Mutations in a minibinder against a RiboL-PSP-HEPN domain-containing protein

Target, a RiboL-PSP-HEPN domain-containing protein from Cellvibrionaceae: MLSKIDDIDLQIVTLQKHCEELENFPSDETVVAIKNLYLCAIQEAERIKESPQDIYTIAISVRNLFEIYMISLYLKKSDEIINQWYGQLLKDVLDIQEGLISLFSKHGIHNSNLELAREQTINSGLRNGVEQSKPFNIKGIAKQLGWEEDYDAIYKLCSKIVHPSSVKVNLPNAFEKNDEYIGSLVHVAIHYMHLIVDGTKHKSV

Starting binder, 69 residues: MTKKLLRDRKKALWYAALVMVGILLQINGASDEDLDEFIDEMKKALEEPEVDEEKHKEIIERHVKKILG

Computed backbone of the complex, before any changes:
């Protein structure tokens, strides 16, 4: 465990350095997105360090690091994919706004500031040429990029651990051999940290 | 480099296999001693610098057969 923590620390420091370098390119949409993914990866690595004996936390971070890696590779493929990524941001903001408006309306409350905020969000999308987009399908991306085997094994396993899946709820002892399974999953997390550091580096930096 | 990354990817898959097989053995009634033996053999094999997939397969098949018939 101590040598694994040292490796995680090294990856965190490396990603922090990359983030500092990427701050020199604030108008490049791809660079900004990659920097934000690095910051998310750092958060996941720090979560592992804070709860190294909690299989839930480790499995969440492994799953999230896999997604971060998949998205980081996918965003580099084209400008259209970057636009889809920011289209998801637009959709997410609108979904939250529309959910609040709907909740208030059901209780007879109409808030003109929320309606204005929604209109401003729509107009921002139009000004930037960004259309609302569905969330990325991580399975589909993994298949397209040649990582389907990793999705089928690692991502699915972690999903059964983090959700109240039928197998976990009905056979909980099988998932609670903590030290042995935790150590193995930490190795997987470190692997994705290494891939993120090596494979998502922005070439202009 | 590409060769090292492919080796490391294979290791990650076999670490995940360790967890998946461990869960399945336990579900099928493996004792704590039987489970520990499997885990220790897999961990020892995974600590080697190179990936020997035939070794990992042999370990899994032998322990699955021991518990499941």

The site is a largely helical surface between target residues Gly146 and Asp198. The binder's first helix lies across it, passing from the target's Trp147, Asp150 and Leu195, over a nonpolar stretch around Ile154, Leu157 and Val188, to Tyr181 and the neighborhood of Ala174. Its second helix meets the target's Lys177 and Glu180. All structures and binding effects described here are computed predictions, not laboratory measurements.

The first step puts aspartate in place of Val19 on the binder's first helix, and it is predicted to weaken binding. Valine sits against the target's Leu157, Tyr181 and Leu185, whereas the mutant cannot be placed on the target with confidence. A carboxylate among these side chains would probably shed its water without finding a compensating charge. The starting design remains the current lead.

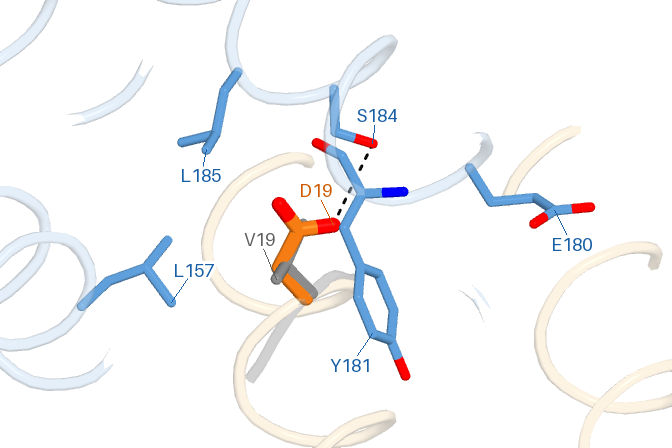
Aspartate in place of binder Val19 near target Leu157, Tyr181 and Leu185, with the old side chain gray, the new one orange and target residues blue. Throughout, dashed lines are the polar contacts of just the one model drawn; the discussion ignores those that don't recur across predictions.

Next comes lysine in place of Ala12, on the same helix. Predicted affinity is lower, so the mutation is dropped. Alanine rests against the target's His191, and with lysine no reliable complex emerges. The likely difficulty is fitting a long, charged side chain where a methyl group already reaches the target.

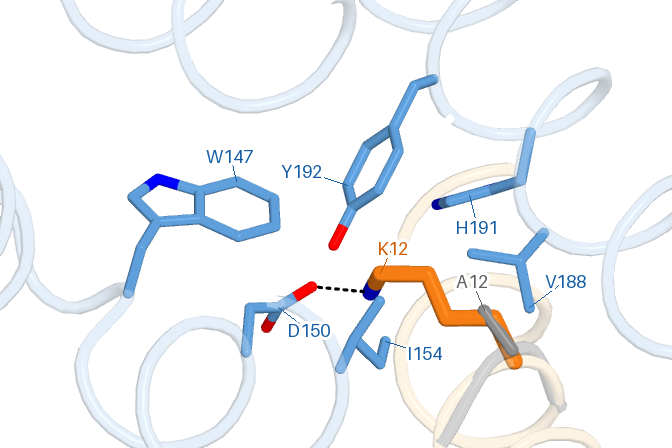
Lysine in place of binder Ala12, with target Ile154, Val188 and His191.

Glutamate in place of Arg9 is predicted to weaken binding greatly. This first-helix arginine forms a salt bridge with the target's Asp150, hydrogen bonds to the backbone of Gly146 and lies against Trp147. The mutant's position is uncertain, but glutamate cannot donate that hydrogen bond and would presumably repel Asp150. The lead is unchanged.

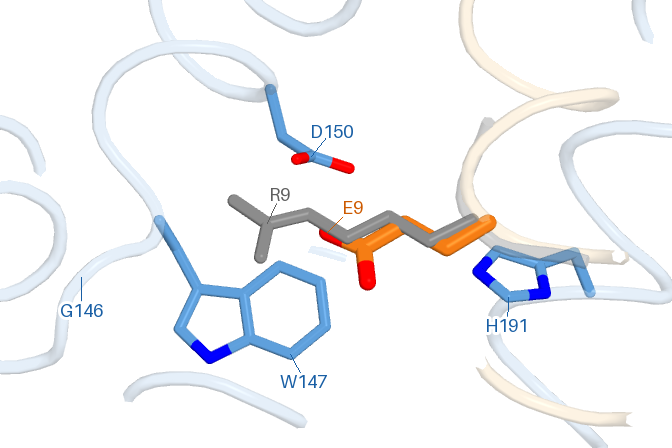
Glutamate in place of binder Arg9, with target Gly146, Trp147 and Asp150.

The fourth step combines glutamine in place of Leu5 with leucine in place of Ala16, both on the first helix. Predicted affinity is much higher, and this design becomes the current lead. At position 5, leucine touches the target's Leu195 and Asp198, and glutamine keeps the Leu195 contact. Ala16 only grazes the target's Ile154, Leu157 and Val188, while Leu16 settles against Ala153, Ile154 and Val188. Filling a nonpolar gap is a plausible source of the gain, although the two mutations arrive together and neither can be credited alone.

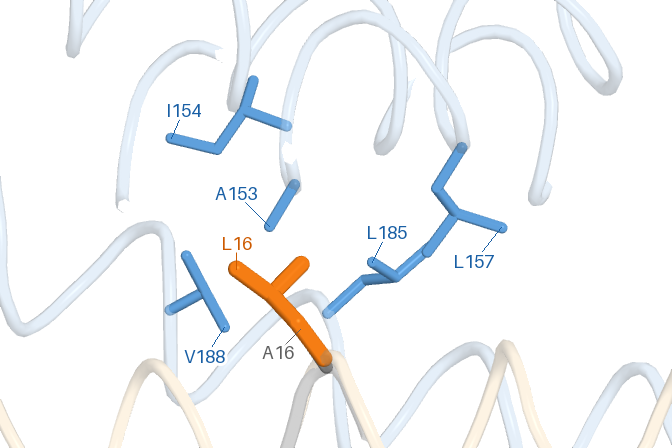
Leucine in place of binder Ala16, with target Ala153, Ile154, Leu157 and Val188.

With alanine in place of Arg9, predicted affinity falls far below that of the new lead, and arginine stays. Alanine is too short and nonpolar to reproduce the contacts with the target's Gly146, Trp147 and Asp150, and the complex is again uncertain. Since alanine brings no opposing charge, repulsion alone is unlikely to explain the glutamate result. Arginine's own interactions appear to matter.

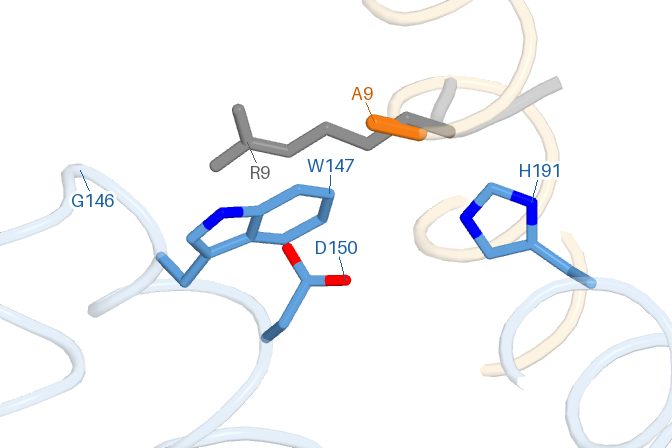
Alanine in place of binder Arg9, with target Gly146, Trp147 and Asp150.

Serine in place of Asp8, on the first helix, is predicted to be helpful and is carried forward. Aspartate makes only glancing contact with the target's His191, whereas serine hydrogen bonds to it. The binder's Ala12 also comes into contact with target Val188. A small, neutral hydroxyl may suit the histidine better than a carboxylate and let the helix sit closer.

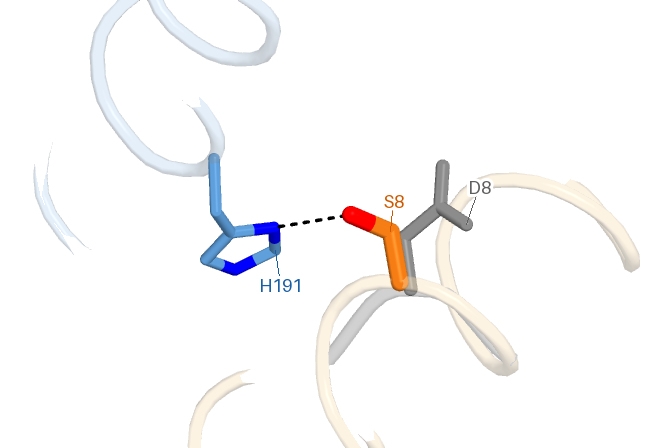
Serine in place of binder Asp8, beside target His191.

Farther along that helix, serine in place of Gly22 leaves predicted affinity about level. Glycine scarcely reaches the target's Tyr181 in the current lead, and serine both touches and hydrogen bonds to it. However, the tyrosine loses its contact with the binder's Leu18 and its hydrogen bond to the backbone of Ile23. The gains and losses seem to cancel, and glycine is retained.

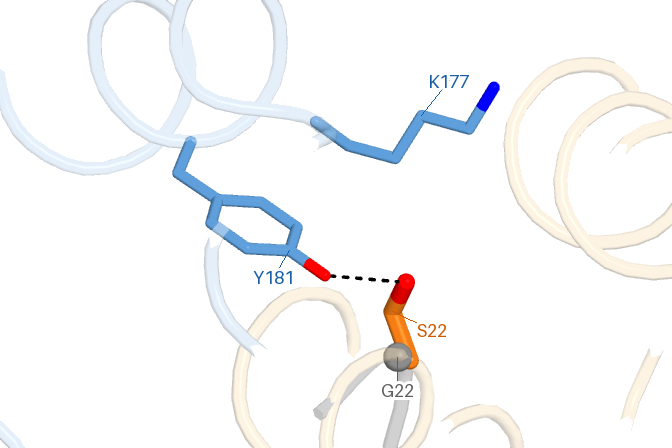
Serine in place of binder Gly22, with target Lys177 and Tyr181.

On the second helix, alanine in place of Asp36 is predicted to be harmless but offers no gain, so the lead stands. The salt bridge to the target's Lys177 disappears, and alanine finds no lasting partner. Contacts of binder Ile39 with Lys177 and of binder Ala12 with target Val188 also lapse. The bridge may be worth little because a flexible loop lysine can be satisfied by water instead.

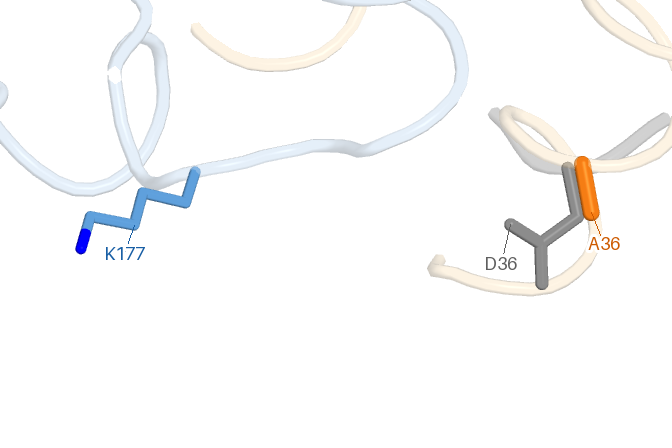
Alanine in place of binder Asp36, beside target Lys177.

The ninth step, arginine in place of Leu13 on the first helix, is predicted to strengthen binding. Leucine lies against the target's Glu149 and Asp150, an acidic patch with little to offer a hydrocarbon side chain. Arginine forms a salt bridge with Asp150, joining the binder's Arg9 there. The better charge match probably explains the gain, and the current lead now carries Gln5, Ser8, Arg13 and Leu16.

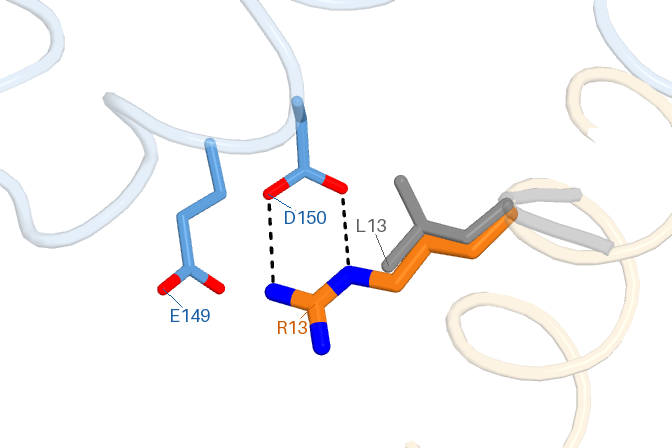
Arginine in place of binder Leu13, with target Glu149 and Asp150.

Tryptophan in place of Ile39, on the second helix, makes little difference to predicted affinity and is not adopted. Isoleucine touches the target's Lys177 and Glu180, while the larger ring reaches Asn178, Glu180 and Tyr181. The binder's Gln26 gains contact with Tyr181 but loses its hydrogen bond to the backbone of target Asn173, and binder Ile27 parts from target Ala174. Binder Asp32 also moves away from the similarly charged target Glu176. The extra bulk seems to rearrange contacts without improving them overall.

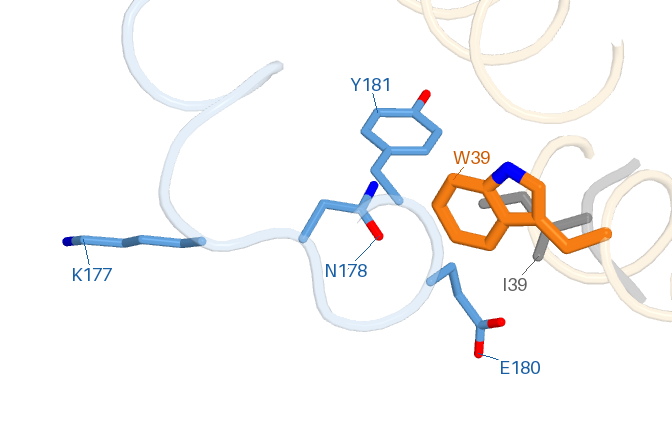
Tryptophan in place of binder Ile39, with target Lys177, Asn178, Glu180 and Tyr181.

Leucine in place of Gln5, together with isoleucine in place of Arg9, is predicted to be harmful, and neither is kept. In the current lead, Gln5 touches the target's Leu195 and hydrogen bonds to Asp198; leucine touches both but cannot make that bond. Ile9 contacts the target's Trp147 and Leu195 but gives up the Gly146 hydrogen bond and the Asp150 salt bridge. Binder Ser8 now rests on target His191 and hydrogen bonds to His194, while binder Met1 leaves Trp147. The result fits the earlier losses at position 9, though position 5 may share the responsibility.

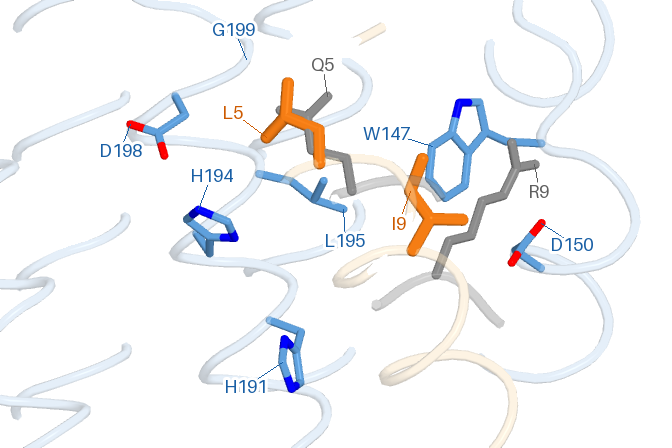
Leucine in place of binder Gln5 and isoleucine in place of Arg9, with target Trp147, Asp150, Leu195 and Asp198.

Predicted affinity is essentially unchanged by arginine in place of Ile39, so isoleucine remains. Arginine trades the contact with the target's Lys177 for one with Tyr181, and it touches Glu180 without forming a salt bridge. The binder's Leu35 and Asp36 both disengage from Lys177, while its Asp32 moves away from target Glu176. This is further evidence that the Lys177 contacts contribute little.

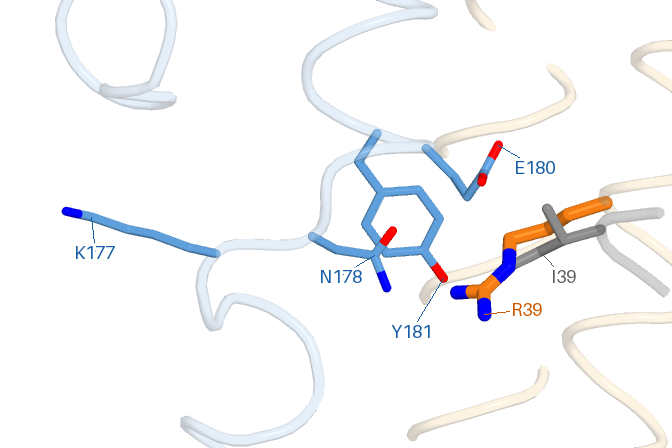
Arginine in place of binder Ile39, with target Lys177, Glu180 and Tyr181.

Another second-helix step pairs valine in place of Ile39 with arginine in place of Lys43. The pair is predicted to be neutral, and the lead stays as it is. The shorter valine keeps the target's Glu180 but no longer reaches Lys177, and arginine preserves the salt bridge that lysine makes with Glu180. Elsewhere, binder Lys4 approaches the similarly charged target Lys201. Both mutations conserve side-chain character, which may be why so little changes.

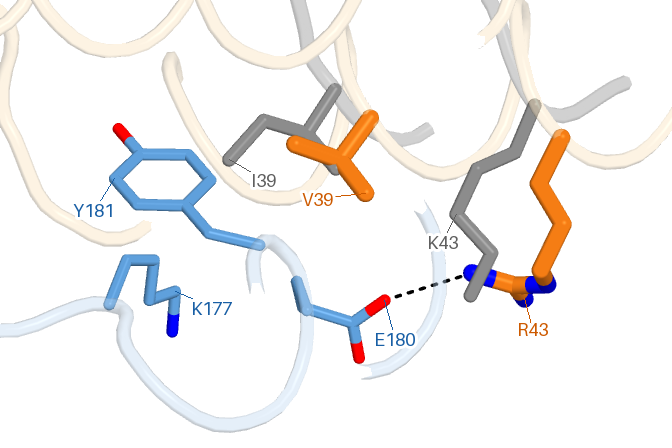
Valine in place of binder Ile39 and arginine in place of Lys43, with target Lys177, Glu180 and Tyr181.

Back on the first helix, tryptophan in place of Ala12 is predicted to be very harmful and is discarded. Alanine's close fit against the target's His191 gives way to a complex that cannot be modelled confidently. Lysine and tryptophan differ in charge but are both far larger than alanine, so lack of room is the simplest inference.

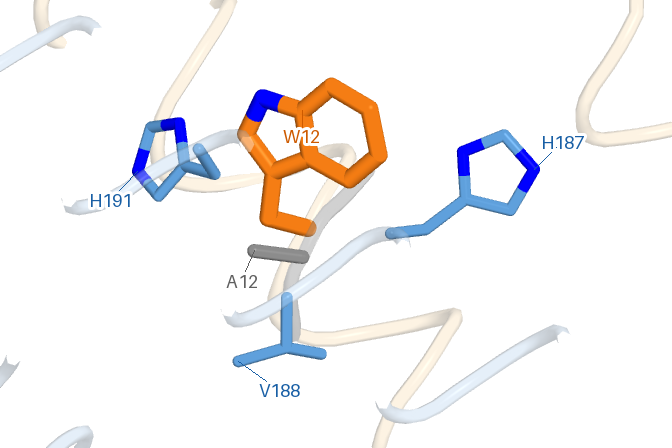
Tryptophan in place of binder Ala12, with target His187, Val188 and His191.

Alanine in place of Leu16, combined with leucine in place of Val19, is predicted to weaken binding sharply, and the current lead holds. Ala16 still touches the target's Ile154 but loses Val188. Leu19 keeps valine's contacts with the target's Leu157 and Tyr181 and adds Leu185. Binder Arg9 lies closer against target Asp150, while binder Ile27 loses target Val167. Extra bulk at position 19 apparently does not replace bulk at 16. That agrees with the fourth step, but Leu19 could also be harmful in itself.

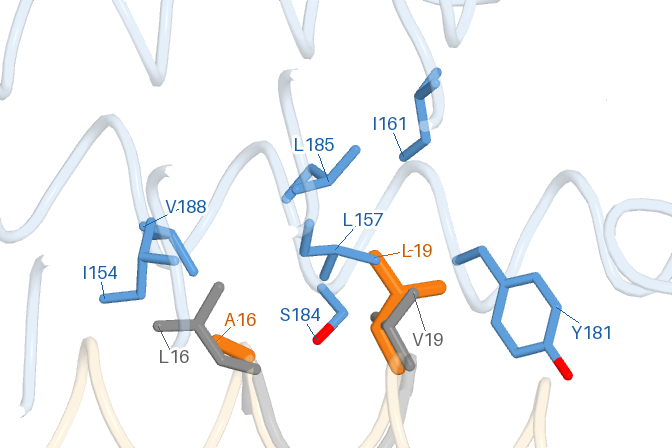
Alanine in place of binder Leu16 and leucine in place of Val19, with target Ile154, Leu157, Tyr181, Leu185 and Val188.

The best design overall is the one reached in the ninth step, with Gln5, Ser8, Arg13 and Leu16. Its predicted affinity is much higher than that of the start, and its interface is modelled with confidence.

Final binder: MTKKQLRSRKKARWYLALVMVGILLQINGASDEDLDEFIDEMKKALEEPEVDEEKHKEIIERHVKKILG

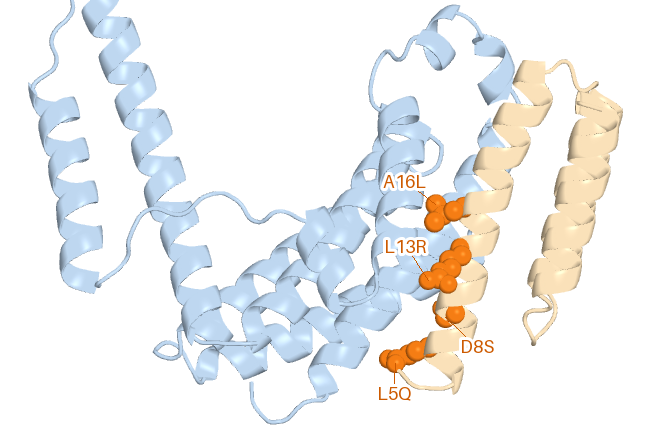
The final complex, with the target pale blue, the binder pale orange and the side chains that differ from the start as orange spheres.

The predictions favor an interface carried by the binder's first helix. At the acidic end of the site, they favor arginine at positions 9 and 13, both paired with the target's Asp150, with Arg9 also engaging Gly146 and Trp147. Against the target's His191, they favor small side chains, serine at 8 and alanine at 12. The nonpolar middle appears to want leucine at 16, against the target's Ile154 and Val188, and valine at 19, against Leu157 and Tyr181. Support for Leu16, as for Gln5 beside target Asp198, comes only from paired mutations. Position 22 accepts glycine or serine, and second-helix positions 36, 39 and 43 tolerate the changes tried without predicted gain. The changes to avoid, on these predictions, are removing Arg9, crowding position 12, burying an acid at 19, and shrinking 16 while enlarging 19.